User: A lone tryptophan stands out in a site made mostly of strands on gp17, a tail completion protein from an unclassified Sphingomonas.

The target sequence, possibly a single domain, is MIEPKLYARLSTLCPNVYPNVAPANYKTPCAVYQCLETETFNTLDGYSNDSFVTFQISISSTVYREASNLARSIRNSLRDWQEDGVHAASWLNEVVAVDDTEDVTLHRIMLFFKFFTTD

The starting minibinder is SRLRITMRDPESPFGRAAAERLLRAAGYDVPSLEGLPRRILSEDRDSIDVELDGGRLTMRLDRRANRAVLVIRPN

Predicted complex (target, then binder):
């Protein structure tokens, strides 16, 4: 199971890490991770425990440099990530949003990674 | 009162889906953005406007940087 391992690794880099959605009064910087897609493998002998899983990791901060530095740290950490059950990582894309519809500007950086994993 | 979204790879389905989710969370009933980058290029333009209920969405391509910038402005 990759999600607990991802949580543990993100928590070494960011004090506020949440699955799926941040609470209404979250503190910044925060990182929210969400599984977007799972691709399982079938072999000639049937289903294996191997899969590709795609995650979105969303970083939010009111300070651009803080969000940017954290995104770089997370990307570098996940690129080289190998441990039991996590074999490879590919950085797929990055989306940056600046939301200034309220009094405080919010900077959000979304990273997309695909992992090769075994449960 | 606006939202600005920059996508590193305009043809990526994950980035496109994230942009659509951000716009919907901001209250816009946005159609699929699939094909807009290709349409901008095929029409030999820099950008395209999409009229939404409650606002206007502009997608602009920066071909040199392989990026798309979306800006939504309320009516």
């Amino acid at each position: 199971m990759i999600e607990p391992k991802l949580y543990a690794r993100l928590s070494t880099l960011c004090p506020n890490v949440y699955p799926n959605v941040a609470p209404a009064n979250y503190k910044t910087p925060c990182a929210v991770y969400q599984c977007l897609e799972t691709e399982t493998f079938n072999t000639l002998d049937g289903y294996s425990n191997d899969s590709f899983v795609t995650f979105q990791i969303s970083i939010s901060s009111t300070v651009y440099r803080e969000a940017s530095n954290l995104a770089r740290s997370i990307r570098n950490s996940l690129r080289d990530w190998q441990e039991d059950g996590v074999h490879a990582a590919s950085w797929l894309n990055e989306v940056v949003a600046v939301d200034d519809t309220e009094d405080v500007t919010l900077h959000r950086i979304m990273l997309f990674f695909k992992f090769f994993t075994t449960d | 009162s606006r939202l600005r979204i920059t996508m590193r790879d305009p043809e990526s389905p994950f980035g496109r889906a994230a942009a659509e989710r951000l716009l919907r969370a901001a209250g816009y009933d946005v159609p699929s953005l699939e094909g807009l980058p290709r349409r901008i290029l095929s029409e030999d333009r820099d950008s395209i406007d999409v009229e939404l209920d409650g606002g206007r969405l502009t997608m602009r391509l920066d071909r040199r940087a392989n990026r798309a910038v979306l800006v939504i402005r309320p009516n």

How do they meet?

Model: Every structure and outcome here is inferred by computation, not measured. The binder's first strand pairs through backbone hydrogen bonds with target Glu94, Val96 and Val98. The following loop reaches the target's tryptophan, Trp91, and the first helix covers target Met110 and Phe112.

User: What do T6V, R8W and A18Q do in the first trial?

Model: Binder Thr6 pairs with target Val96, loop residue Arg8 lies against target Trp91 and Glu94, and helix residue Ala18 meets target Phe112. Predicted affinity is far lower, so the start remains the running best. No reliable pose emerges; the bulkier side chains may crowd the interface, but no substitution is isolated.

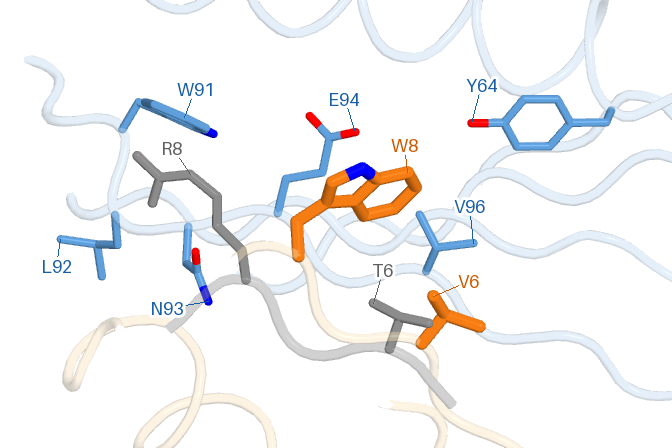
R8W and T6V near target Trp91, Glu94 and Val96, with old side chains gray, new ones orange and target residues blue. Throughout, dashed lines are the polar contacts of just the one model drawn; the discussion ignores those that don't recur across predictions.

User: What about S12N?

Model: Ser12, in the binder's loop, hydrogen bonds to target Asn93. Predicted affinity is higher, and S12N is kept. Asparagine preserves that bond and also rests against Asn93, so its extra reach probably improves the fit.

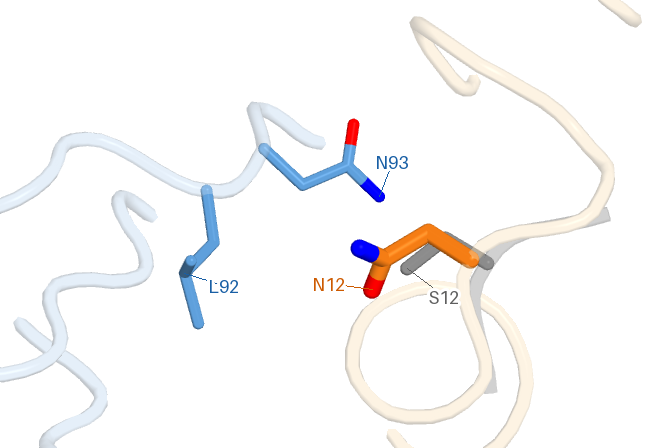
S12N beside target Leu92 and Asn93.

User: And I5G, T6F and N12D together?

Model: Binder Ile5 grazes target Val95 through Ala97, Thr6 pairs with that strand, and Asn12 bonds to target Asn93. The variant has far lower predicted affinity and is dropped. Its placement is uncertain. Glycine may loosen the strand, though the other substitutions could contribute.

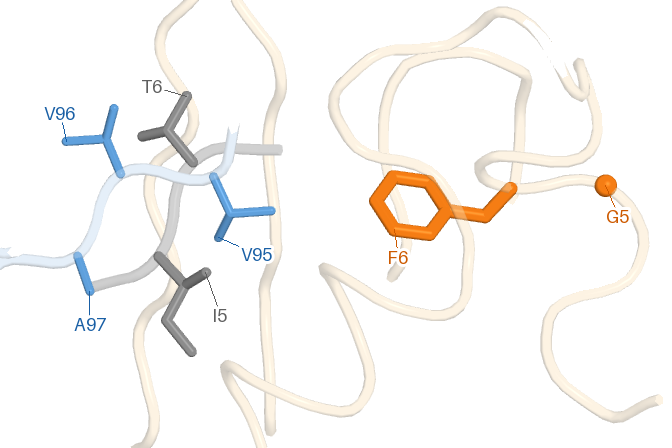
T6F and I5G, overlaid on the earlier pose, near target Val95, Val96 and Ala97.

User: How does L22V fare?

Model: Leu22, on the binder's first helix, contacts target Met110. Predicted affinity is higher, making this the running best. Valine holds that contact while binder Ile5 settles against target Ala97, suggesting that a smaller hydrophobic group allows closer seating.

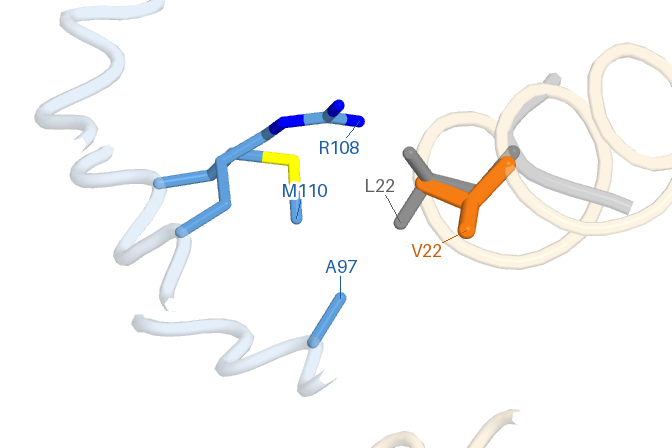
L22V with target Ala97, Arg108 and Met110.

User: What happens with L3I, T6F and A18P?

Model: Binder Leu3 touches target Asp99, Thr6 pairs with target Val96, and Ala18 meets target Phe112. Predicted affinity comes out lower, and none is kept. Ile3 additionally reaches target Thr101, Phe6 covers target Val96 and Val98, and binder Arg4 gains a salt bridge to target Asp100. However, binder Met7 leaves target Val95, Arg8 loses its backbone pairing with target Glu94, and Asn12 its bond to target Asn93. Those losses may outweigh the gains, perhaps with proline distorting the helix.

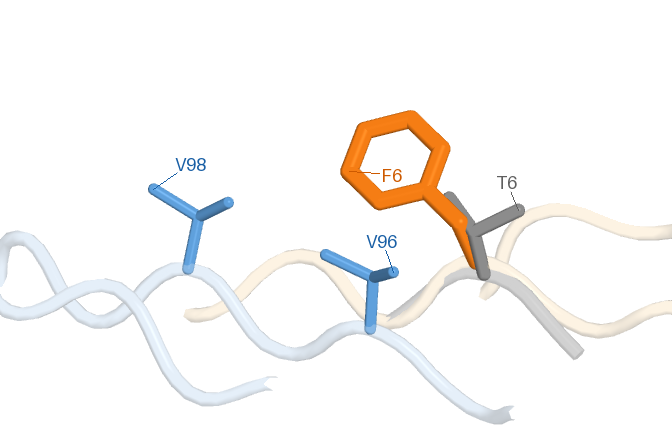
T6F beside target Val96 and Val98.

User: And I5G, N12D and G15A?

Model: Binder Ile5 rests on target Ala97, Asn12 bonds to target Asn93, and helix residue Gly15 skims target Asn93, Val95 and Phe112. Predicted affinity is far lower, so the running best stands. There is no dependable pose, as in the earlier trial containing I5G and N12D, which casts suspicion on that pair without separating them.

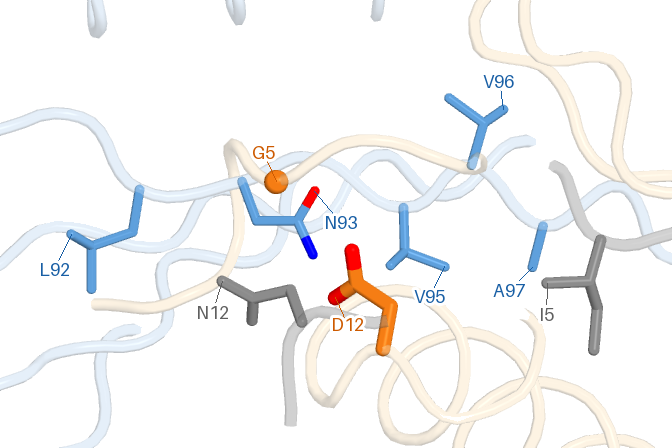
I5G and N12D, overlaid on the earlier pose, near target Asn93 and Ala97.

User: What does F14Y do?

Model: Phe14, on the binder's first helix, nestles among target Leu36, Thr54, Leu92 and Phe112. Predicted affinity is about the same, and phenylalanine stays. Tyrosine keeps those contacts and hydrogen bonds to target Glu37, a gain possibly offset by the cost of shedding water.

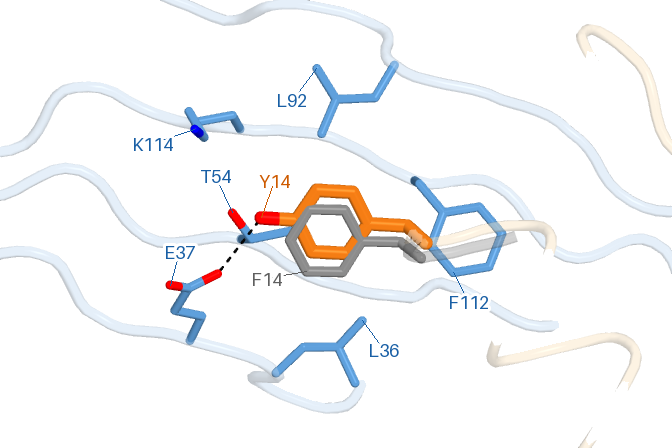
F14Y among target Leu36, Glu37, Thr54, Leu92 and Phe112.

User: What about M7L, R8S and F14Y together?

Model: Binder Met7 touches target Val95, Arg8 lies against target Trp91 and Glu94, and Phe14 occupies the patch just described. Predicted affinity is higher, and all three carry forward. Leu7 retains the Val95 contact, and Tyr14 again reaches Glu37. Ser8 gives up Trp91 but adds a hydrogen bond to Glu94's backbone, while binder Asn12 loses its bond to target Asn93. Since F14Y alone is neutral, the benefit probably involves M7L, R8S or the combination.

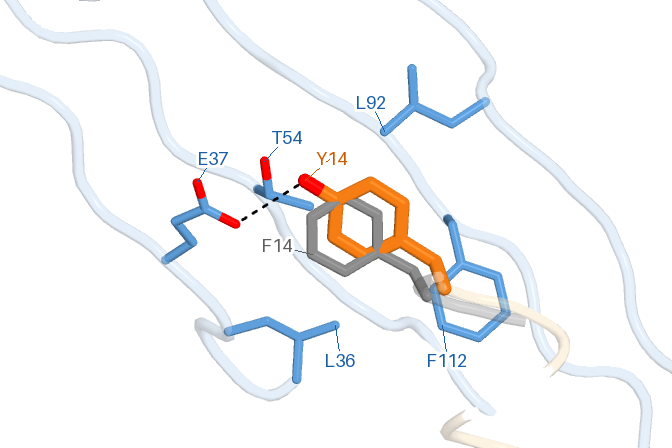
F14Y with target Glu37, Leu92 and Phe112.

User: And I48A?

Model: Ile48, on the binder's second strand, has no lasting target contact. Predicted affinity is essentially unchanged, and the substitution is left out. Alanine makes none either, which likely explains the indifference.

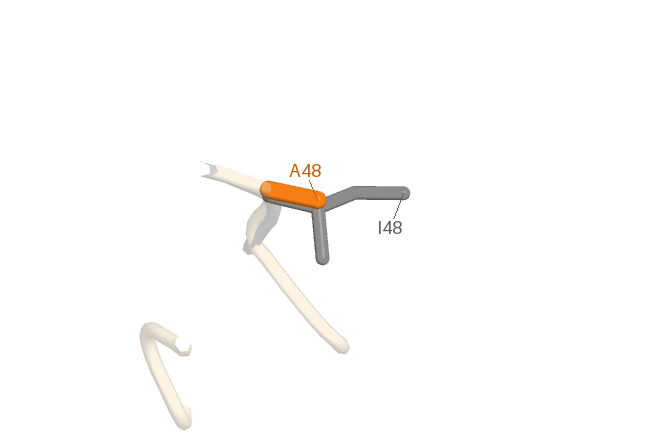
I48A, with no target residue near enough to draw.

User: How about D9E, G15S and V22D?

Model: Binder loop residue Asp9 brushes target Asn93, Gly15 skims the target's strands, and Val22 contacts target Met110. With far lower predicted affinity, the set is discarded. The binder cannot be placed with confidence. A charge against methionine is a plausible cause, as is crowding at position 15.

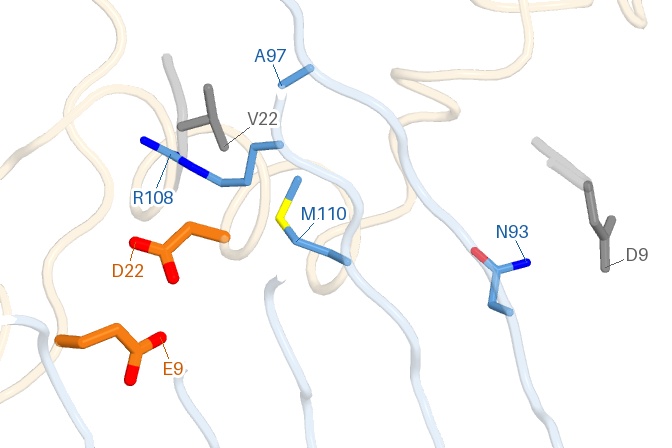
V22D and D9E, overlaid on the earlier pose, near target Asn93 and Met110.

User: What does R21N do?

Model: Arg21, on the binder's first helix, hydrogen bonds to target Gln56. Predicted affinity is lower, leaving the running best as it is. Asparagine has no steady partner on the target, probably because it is too short.

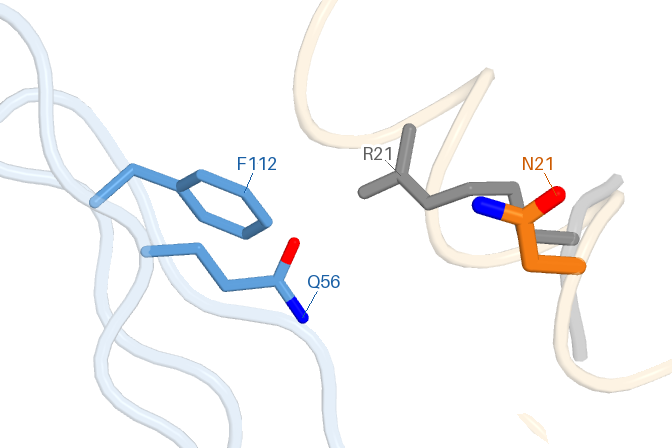
R21N near target Gln56 and Phe112.

User: And L3D, R4K and S8K?

Model: Binder Leu3 touches target Asp99, Arg4 pairs with target Val98, and Ser8 bonds to target Asn93 and Glu94. Here predicted affinity is far lower, and nothing carries forward. No trustworthy pose shows why, though Asp3 might repel Asp99, and Lys8 lacks serine's hydroxyl.

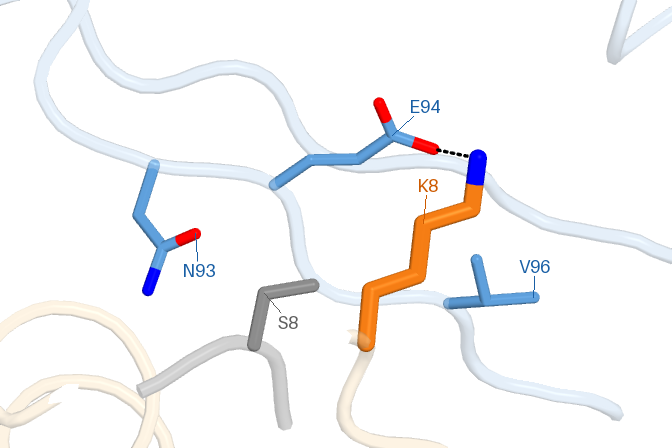
S8K near target Asn93, Glu94 and Val96.

User: What about N12H?

Model: Binder Asn12 now rests on target Asn93 and bonds to the backbone of target Leu92. Histidine gives lower predicted affinity, so asparagine stays. The ring still touches Asn93 but loses the backbone bond, which may account for the drop.

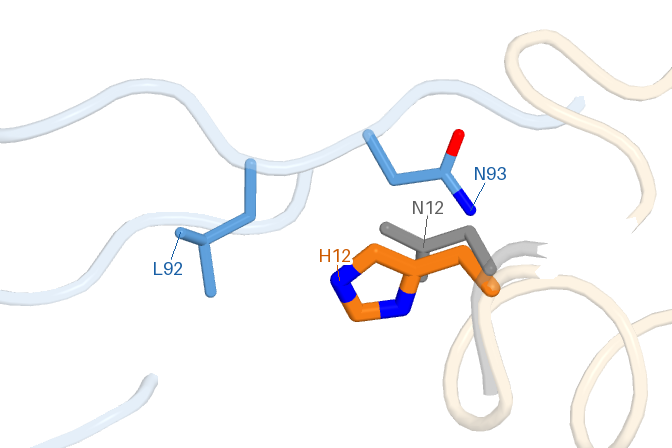
N12H beside target Leu92 and Asn93.

User: What happens with R21N, S32D and I48A?

Model: Binder Arg21 bonds to target Gln56, while loop residue Ser32 and strand residue Ile48 have no persistent target contact. Predicted affinity is higher, and all three join the running best. None of the new side chains steadily engages the target, although binder Val22 gains contact with target Ala97. Separately, R21N is unfavorable and I48A neutral, pointing to S32D or a combined effect that the contacts do not readily explain.

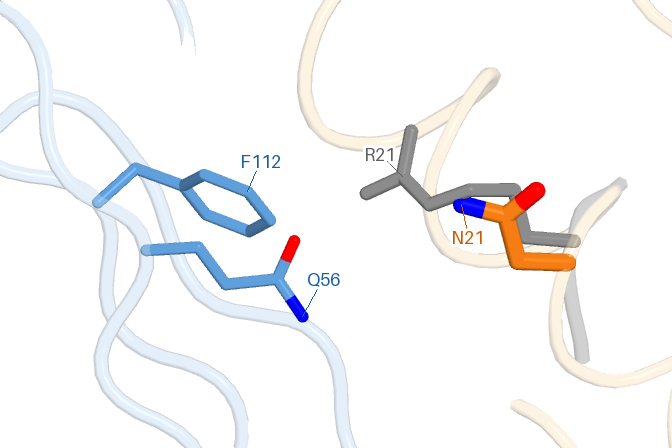
R21N with target Gln56 and Phe112.

User: And L41A?

Model: Leu41, on the binder's second helix, makes no regular contact with the target. Predicted affinity holds about level, and leucine remains. Alanine also stays clear, so the position seems peripheral.

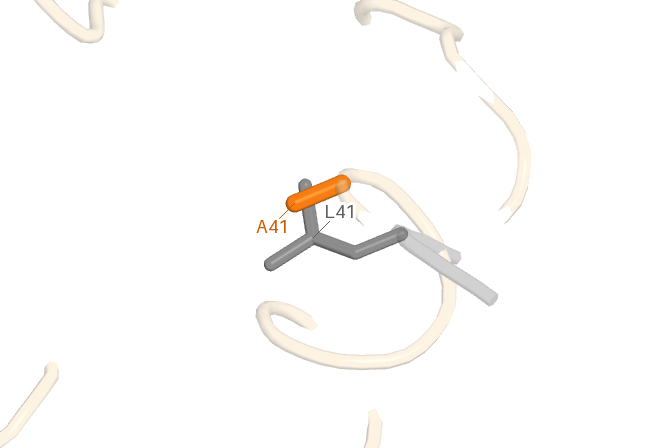
L41A, with no target residue in drawing range.

User: How does I5V fare?

Model: Binder Ile5 only grazes target Val95, Val96 and Ala97 at this stage. There is little change in predicted affinity, so isoleucine stays. Valine makes the same light contacts, and binder Ser1 gains a backbone bond to target Asp100. Both branched side chains suit strands, which may make them interchangeable.

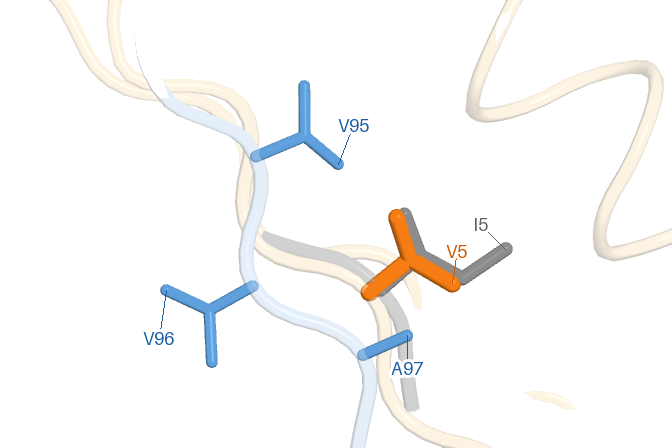
I5V beside target Val95, Val96 and Ala97.

User: Which design is best overall?

Model: The one carrying M7L, R8S, S12N, F14Y, R21N, L22V, S32D and I48A. Its predicted affinity is far higher than the start's, and its interface is modelled with confidence.

Its sequence is SRLRITLSDPENPYGRAAAENVLRAAGYDVPDLEGLPRRILSEDRDSADVELDGGRLTMRLDRRANRAVLVIRPN

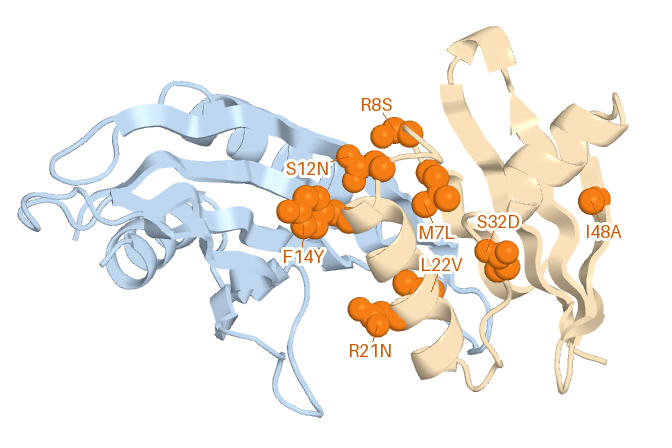
The final complex, with the target pale blue, the binder pale orange and side chains that differ from the start as orange spheres.

User: What does this target want from a binder?

Model: The predictions favor a strand whose backbone pairs binder positions 2, 4, 6 and 8 with target Asp100, Val98, Val96 and Glu94. Along it, binder Leu3 meets target Asp99 and hydrophobic Leu7 covers target Val95, while isoleucine or valine suits position 5. In the loop, asparagine is preferred at 12 over serine or histidine, and serine fits at 8; contact with target Trp91 appears dispensable.

On the helix, they favor an aromatic ring at 14 against target Leu36, Thr54, Leu92 and Phe112, alanine at 18 over Phe112, and a compact hydrophobic residue at 22 against target Ala97 and Met110. Swapping binder Arg21 for asparagine is disfavored on its own. Other things to avoid, on evidence from grouped substitutions only, are glycine in the pairing strand, proline in the first helix, larger residues at 15 or 18, and aspartate at 3, 12 or 22.